Student: The target is the bacterial flagellar protein FliJ: MSSTRFRLARLQALKTRLEERRRQELARELGEQRLRIQALEEARGHLEEAREQLGQELEQGLQVSRWSLLSGYLSRQESVLALRNRRLVELEPRLRVARERLLEALKERRVLDRLEENWQEDRALAEKRLEQGELDETGGRLWWRRKRATPGEDHEQR

The starting design is a 65-residue minibinder: VSREEKKAHRGSLGYVKNLDNLDKLKKILAHPQDIYEEEEDPEKKDMSRDEIRAVKKRIRELEAQ

Predicted complex (target, then binder):
């Protein structure tokens, strides 16, 4: 027989809050990933513009001394691109951990939700049986006779 | 920091010090500031800071003309 309340409701609430926290943690990491992708694309675009400028200056007769300075400048911009790529790659283990934690919390919450669904179904069925019994006790029908297929069926749960 | 990185740094400083295009300098300034904040190696942070300062100084020189 179902109780009037779901006995694991406090644990279910705890696991639901934990799942929400893990979702928020993952969302923050995904937001950070998006920002680092944008930064990488900006650095790539800037480097392409600088390389185009070098090409134009070479067509116009670039001086040797200016070539050395501009080459150093371009090398520094390539370092920027490498840094931003490294920062993006550094998120991979953080994202993996955040996804794993969310998956674990989701699995735990699903188990409790399924137990609650079963409890609710059992309670709804028990309510129907009470209504059906009340409706059937008119006009000399002996409602008590339907009750006793198995005497002593007053069972405890383990 | 490698010898090649130090050479690139010096080249970048020289390029900026001789650049006469104010619009290009302003574009460059936005980019190096981001790198200073992102860089964790102290020596590379110092290089980025020096590059930022050189750009700012060159902008001030051109605006004072």
């Amino acid at each position: 027989m179902s109780s009037t309340r779901f006995r694991l409701a406090r644990l279910q609430a705890l696991k639901t809050r934990l799942e929400e926290r893990r979702r928020q943690e993952l969302a923050r990491e995904l937001g950070e990933q998006r920002l680092r992708i944008q930064a990488l694309e900006e650095a790539r675009g800037h480097l392409e513009e600088a390389r185009e400028q070098l090409g134009q200056e070479l067509e116009q007769g670039l001086q040797v001394s200016r070539w050395s300075l501009l080459s150093g400048y371009l090398s520094r911009q390539e370092s920027v691109l490498a840094l931003r790529n490294r920062r993006l790659v550094e998120l991979e283990p953080r994202l993996r951990v955040a996804r794993e934690r969310l998956l674990e919390a989701l699995k735990e919450r699903r188990v409790l939700d399924r137990l609650e669904e079963n409890w609710q179904e059992d309670r709804a069925l028990a309510e129907k049986r009470l209504e059906q019994g009340e409706l059937d006790e008119t006009g000399g029908r002996l409602w008590w006779r339907r009750k006793r297929a198995t005497p002593g069926e007053d069972h405890e749960q383990r | 920091v490698s010898r090649e990185e130090k050479k690139a740094h010096r080249g970048s400083l020289g390029y900026v010090k001789n650049l006469d295009n104010l619009d290009k300098l302003k574009k460059i300034l936005a980019h190096p500031q981001d790198i200073y904040e992102e860089e964790e190696d102290p020596e590379k942070k110092d290089m980025s800071r020096d590059e930022i300062r050189a750009v700012k100084k060159r902008i001030r020189e051109l605006e004072a003309q």

Where do they meet?

Tutor: On a helical face of FliJ, with a nonpolar patch at L69, L70 and Y73, another at V80 and L83, and polar residues including H46, Q77, R76, R84 and R87. These structures and binding effects are all model predictions, so experiments might show otherwise.

In the binder's first helix, A8 rests against target G72 and R76, S12 against Y73 and R76, and Y15 against the first patch. In its second, K27 pairs with target E49, I28 meets Y73, H31 meets H46, I35 covers the second patch, and E38 pairs with R84. In its third, E51 forms a salt bridge with target R76.

Student: Does V16I raise, lower or preserve binding?

Tutor: It raises predicted binding and gives us our working design. Neither valine nor the larger isoleucine touches FliJ steadily from this first-helix position. Elsewhere, binder E38 gains a salt bridge to target R87 and binder S48 a hydrogen bond to target R76, which binder A8 leaves. Any benefit seems indirect.

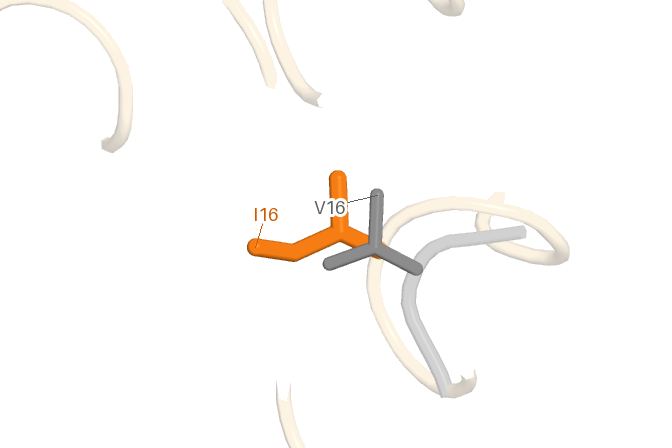
V16I, with no target residue near enough to draw; close-ups show old side chains in gray, new ones in orange and target residues in blue. Dashes in these pictures mark polar contacts in a single prediction; some don't hold up in repeat predictions, and the text doesn't count them.

Student: What would you expect K17R/I28Y/I35V to do to binding?

Tutor: Probably strengthen it, so all three mutations carry forward. In the binder's second helix, Y28 keeps the contact with target Y73 and adds a hydrogen bond to Q77, which isoleucine's side chain cannot make. The shorter V35 keeps target V80 but loses L83. Binder position 17 has no steady contact either way. The hydrogen bond may help, but no mutation can be credited individually.

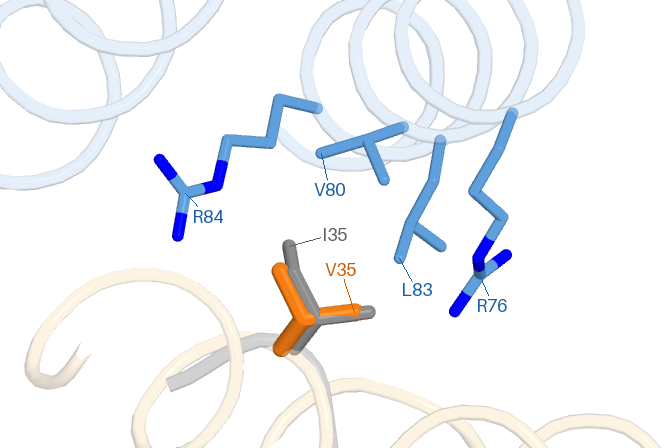
I35V beside target R76, V80, L83 and R84.

Student: Does G11W cost us anything in binding?

Tutor: Yes, predicted binding falls. Glycine in the first helix only grazes target S68, L69, G72 and Y73, whereas tryptophan presses against the first three. The added contact brings no benefit, perhaps because such a close approach between helices suits a small residue.

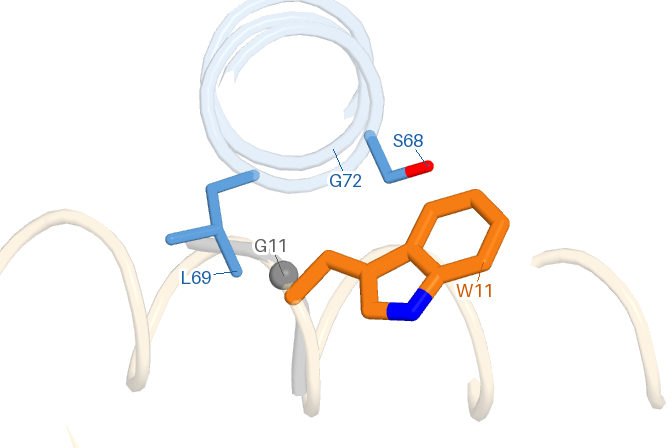
G11W beside target S68, L69 and G72.

Student: Is the E38L candidate a weaker or stronger partner?

Tutor: Weaker, the prediction suggests. This second-helix glutamate forms salt bridges with target R84 and R87. Leucine lies against target L83 and R87 but cannot pair with a charge. Binder D34 picks up a bridge to R84, apparently too little to compensate, and binder S48 loses its hydrogen bond to target R76.

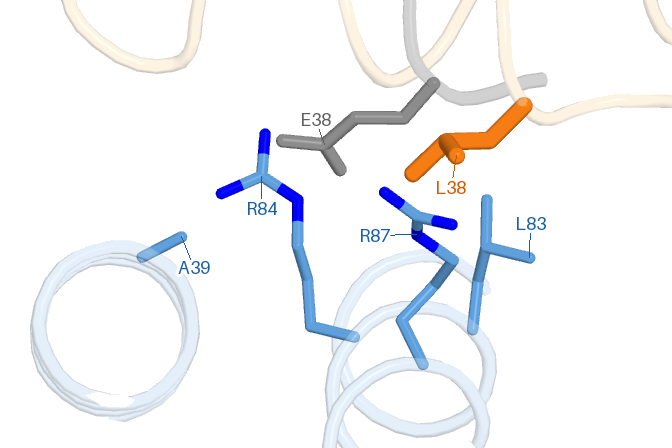
E38L beside target L83, R84 and R87.

Student: Tell me whether G11N/K44R/E51Y raises, lowers or preserves binding.

Tutor: It lowers predicted binding sharply, leaving no reliable placement from which to read new contacts. In the binder's third helix, E51Y removes the charge that pairs with target R76, while K44R keeps a positive charge near target R86. G11N enlarges the closely placed glycine. Any of these could contribute.

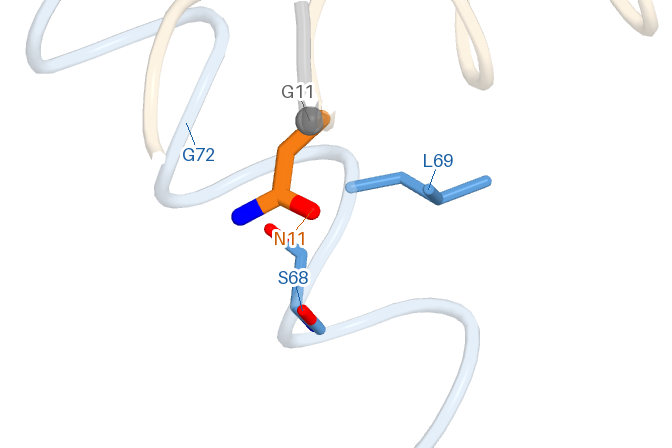
G11N overlaid on the working design's pose, with target S68, L69 and G72.

Student: What should H31L do to binding strength, if anything?

Tutor: Probably weaken it greatly. In the working design, this second-helix histidine rests on target H46 and hydrogen-bonds to Q77. Leucine touches target A43, H46, V80 and R84, but cannot make that bond. Binder Y28 also loses its bond to Q77, and binder E38 its bridge to R84. Despite new contacts from binder K24 and D34, this spot seems to need histidine's polarity.

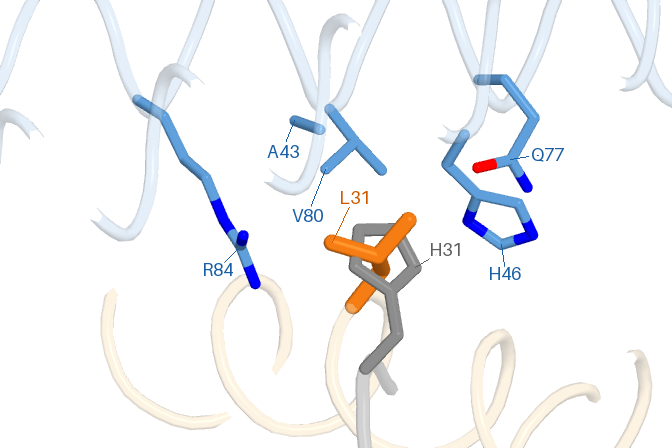
H31L among target A43, H46, Q77, V80 and R84.

Student: Is there any binding cost to Y15K?

Tutor: Yes, a large predicted one. The first-helix tyrosine lies across target R66, L69, L70 and Y73, and with lysine the binder cannot be placed with confidence. A flexible, charged side chain is presumably a poor substitute for a broad ring on this largely nonpolar patch.

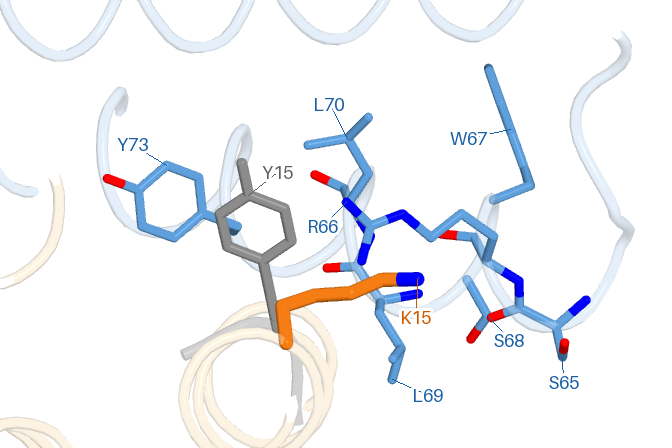
Y15K overlaid on the working design's pose, with target R66, L69, L70 and Y73.

Student: Does Y15E/E39D/E51D make a weaker or stronger partner?

Tutor: Far weaker, as modelled, with no dependable arrangement. The binder loses the Y15 ring again and shortens two acids: loop residue E39, which touches target L83, and E51, which pairs with target R76. Aspartate keeps the charge with less reach, but these effects cannot be separated.

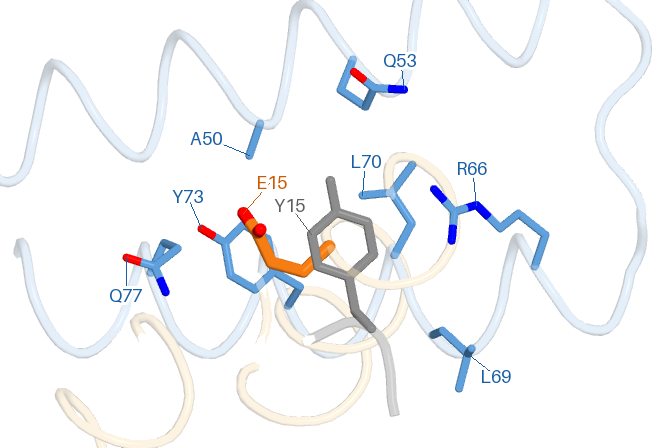
Y15E overlaid on the working design's pose, with target R66, L69, L70 and Y73.

Student: Does E38Q raise, lower or preserve binding?

Tutor: It lowers computed binding. Glutamine still lies against target R87, but the salt bridges to R84 and R87 disappear, and binder D34 again takes up R84. Since glutamine is nearly glutamate's shape, this result and E38L together point to the negative charge as what matters.

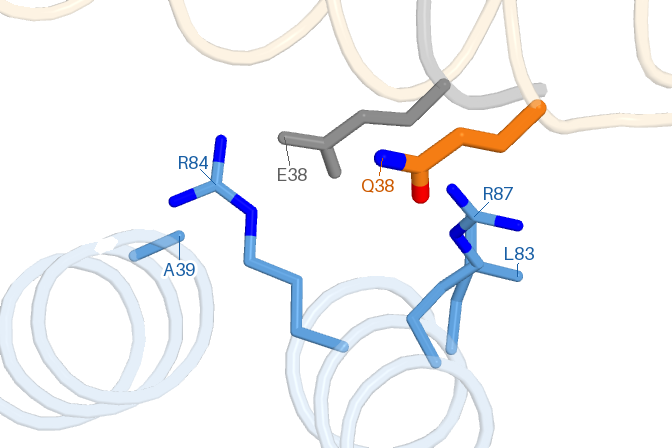
E38Q beside target L83, R84 and R87.

Student: What would you expect from Y15D?

Tutor: Probably much weaker binding, and the binder's position becomes uncertain. Aspartate is short and charged, ill suited to covering target L69, L70 and Y73. Both charges now fare badly as single mutations, which suggests that losing the ring is the common problem.

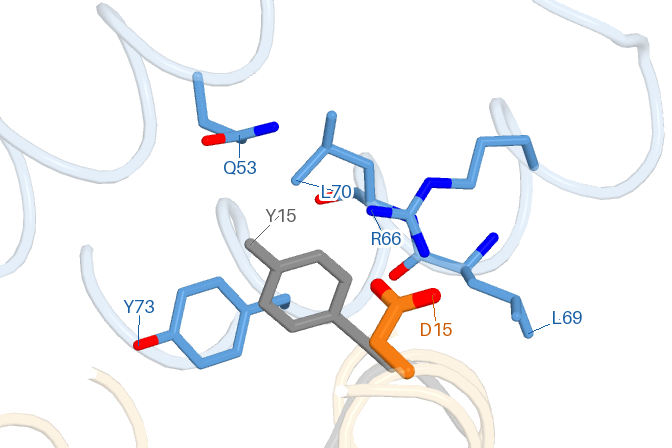
Y15D overlaid on the working design's pose, with target R66, L69, L70 and Y73.

Student: Does K24M/K27F/E51D cost us any binding?

Tutor: Yes, the predicted loss is large, and no trustworthy complex emerges. In the working design's second helix, K24 only brushes target Q53, and K27 brushes H46 and E49. Both become nonpolar beside polar neighbors, while the acid facing target R76 shortens. Either kind of change might be responsible.

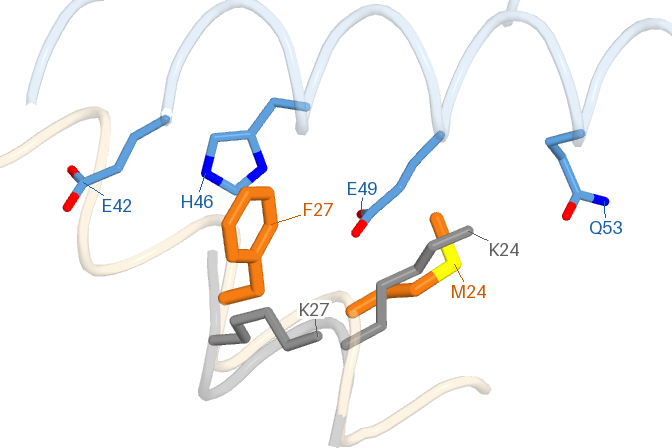
K24M/K27F overlaid on the working design's pose, with target E42, H46, E49 and Q53.

Student: Is A8Q/K44D/E51N a weaker or stronger partner?

Tutor: Much weaker, by prediction, with its placement unresolved. K44D could in principle relieve repulsion from target R86. However, E51N removes the charge facing target R76, and A8Q puts a longer side chain where alanine meets target G72. Any benefit is hidden in the combination.

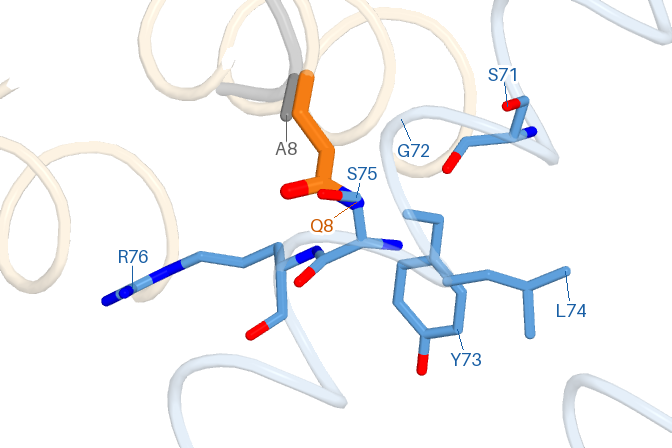
A8Q overlaid on the working design's pose, with target G72, S75 and R76.

Student: Would N18I/Y28E/E51S raise, lower or preserve binding?

Tutor: It lowers modelled binding steeply, and the new contacts are uncertain. Binder N18, in the first helix, only skims target R66 and L69. The other mutations remove more substantial features: the tyrosine that meets target Y73 and Q77, and the acid paired with target R76. Those losses plausibly matter, though neither is isolated.

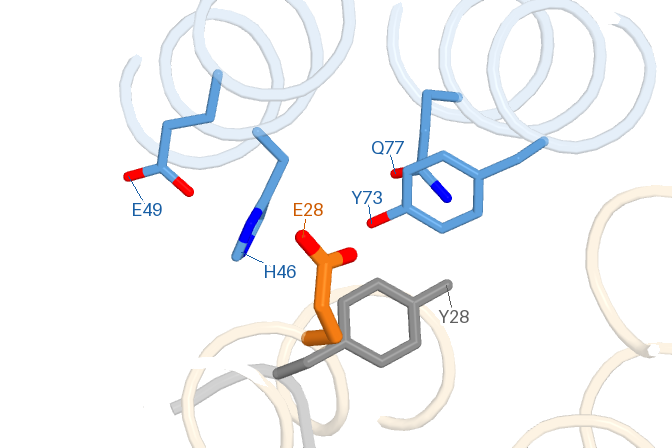
Y28E overlaid on the working design's pose, with target H46, E49, Y73 and Q77.

Student: How would you expect Y15R/K27M/Y28E to affect binding?

Tutor: Probably weaken it severely, with no convincing fit. Both binder tyrosines that touch target Y73 become charged residues, and binder position 27 loses its charge near target E49. The result agrees with the single mutations at Y15, without showing what arginine alone does.

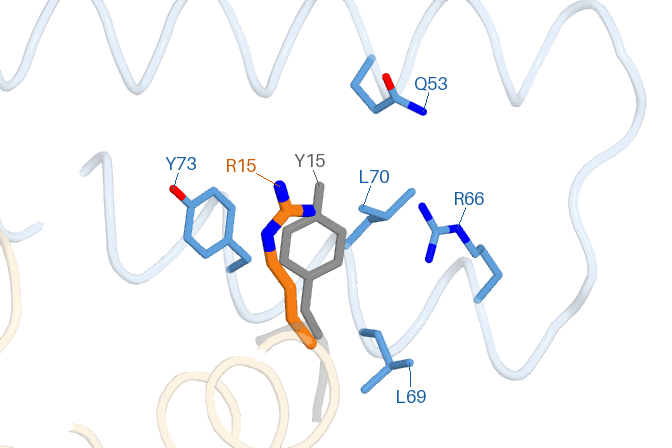
Y15R with target Q53, R66, L69, L70 and Y73.

Student: Do we give up any binding with G11R/S12E/M47D?

Tutor: Yes, a great deal in the prediction, which offers no reliable pose. Binder G11 and S12 are small residues close to FliJ, with S12 against target Y73 and R76, so long charged replacements may crowd that approach. Binder M47, in the third helix, only grazes R76, and its share is unclear.

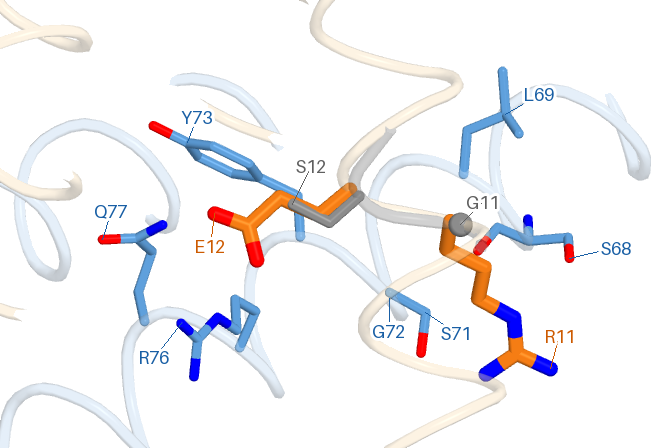
G11R/S12E overlaid on the working design's pose, with target L69, G72, Y73 and R76.

Student: Is the G11R/E39Q/E51D candidate weaker or stronger?

Tutor: Far weaker in computed binding, again without a settled placement. It enlarges binder G11, neutralizes the loop acid beside target L83, and shortens the partner of target R76. Every candidate altering binder E51 fares badly, but each carries other mutations, so its importance remains an inference.

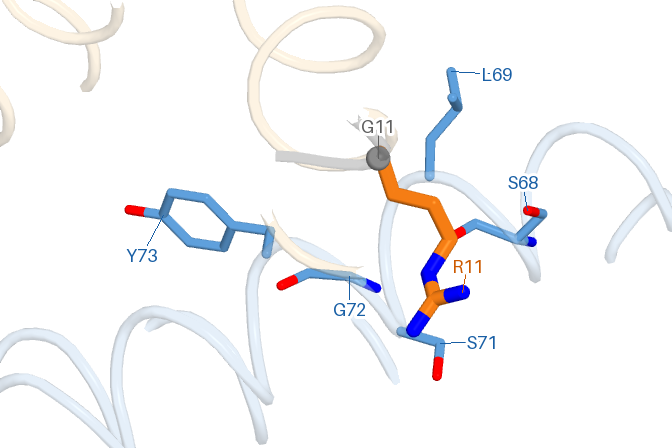
G11R overlaid on the working design's pose, with target S68, L69, G72 and Y73.

Student: Does A8F/G11L/K44S raise, lower or preserve binding?

Tutor: It lowers predicted binding. Binder position 8 moves from target G72 to S75 and R76, while binder L11 settles on G72. Binder S44 drops the charge near target R86 and brushes R76. The whole binder shifts, with its Y15 losing target R66 and its Y28 losing the hydrogen bond to target Q77. Added bulk on the first helix may be displacing useful contacts.

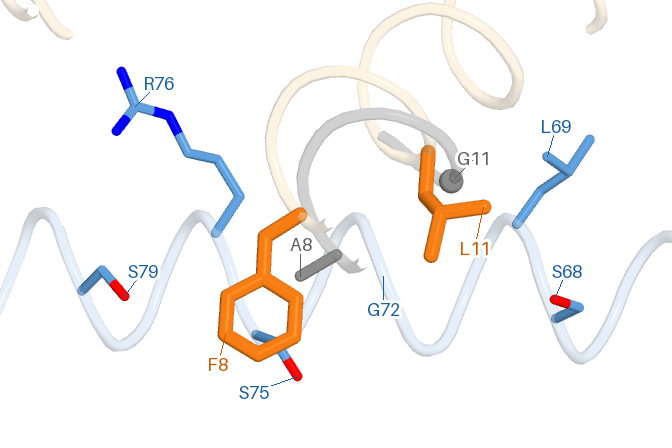
A8F/G11L beside target L69, G72, S75 and R76.

Student: What would you expect P32V to do, if anything?

Tutor: Probably strengthen binding greatly, so it joins the working design. Proline has no steady target contact, and valine only grazes target R76. Nearby, binder K27 gains packing on target H46, binder Y28 on target Q77, and binder H31 hydrogen-bonds to target E42. Binder A8 and S12 lose contact with target G72 and R76, respectively. Proline lacks the backbone hydrogen that helices use for bonding, so replacing it may let the second helix sit better.

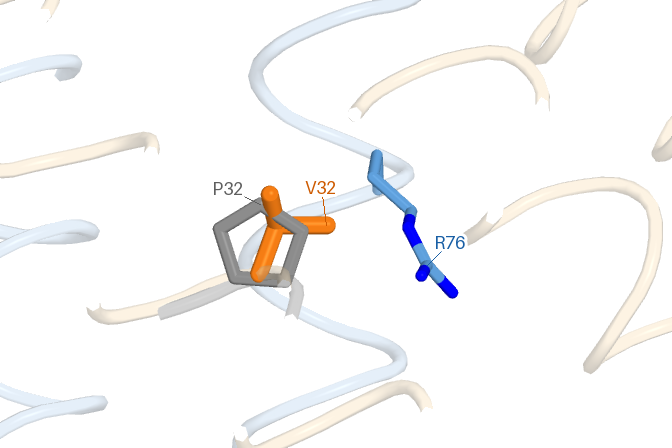
P32V beside target R76.

Student: Which design comes out best overall?

Tutor: The one carrying V16I/K17R/I28Y/P32V/I35V, which has a confidently modelled interface and is predicted to bind far better than the start: VSREEKKAHRGSLGYIRNLDNLDKLKKYLAHVQDVYEEEEDPEKKDMSRDEIRAVKKRIRELEAQ

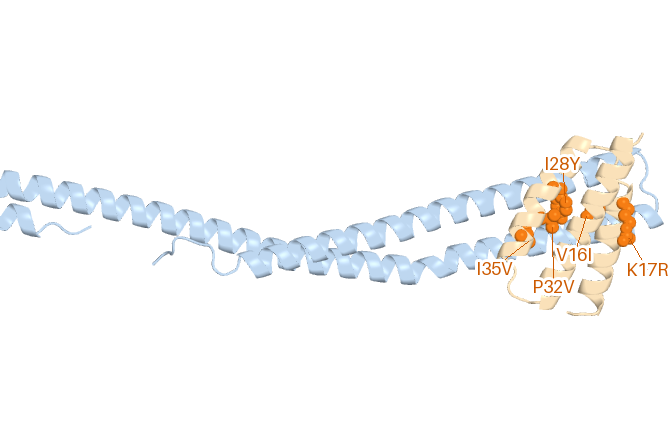
The final complex, with FliJ pale blue, the binder pale orange and side chains that differ from the start as orange spheres.

Student: So what does FliJ want from a binder?

Tutor: The predictions favor aromatic cover alongside specific polar pairings. On the binder, that means tyrosine at 15 across target L69, L70 and Y73, histidine at 31 beside target E42 and H46, and glutamate at 38 for target R84 and R87. Single mutations support each of these, as well as valine over proline at 32 and isoleucine at 16, which seem to act indirectly.

With less certainty, since the evidence comes from combinations, they favor tyrosine at 28 for target Y73 and Q77, a nonpolar residue at 35 for target V80, and glutamate at 51 for target R76.

They argue against a charge at binder position 15, leucine at 31, a neutral residue at 38, and bulk at 11 or possibly its neighbors 8 and 12. A larger or greasier side chain can touch more of FliJ and still lower predicted binding.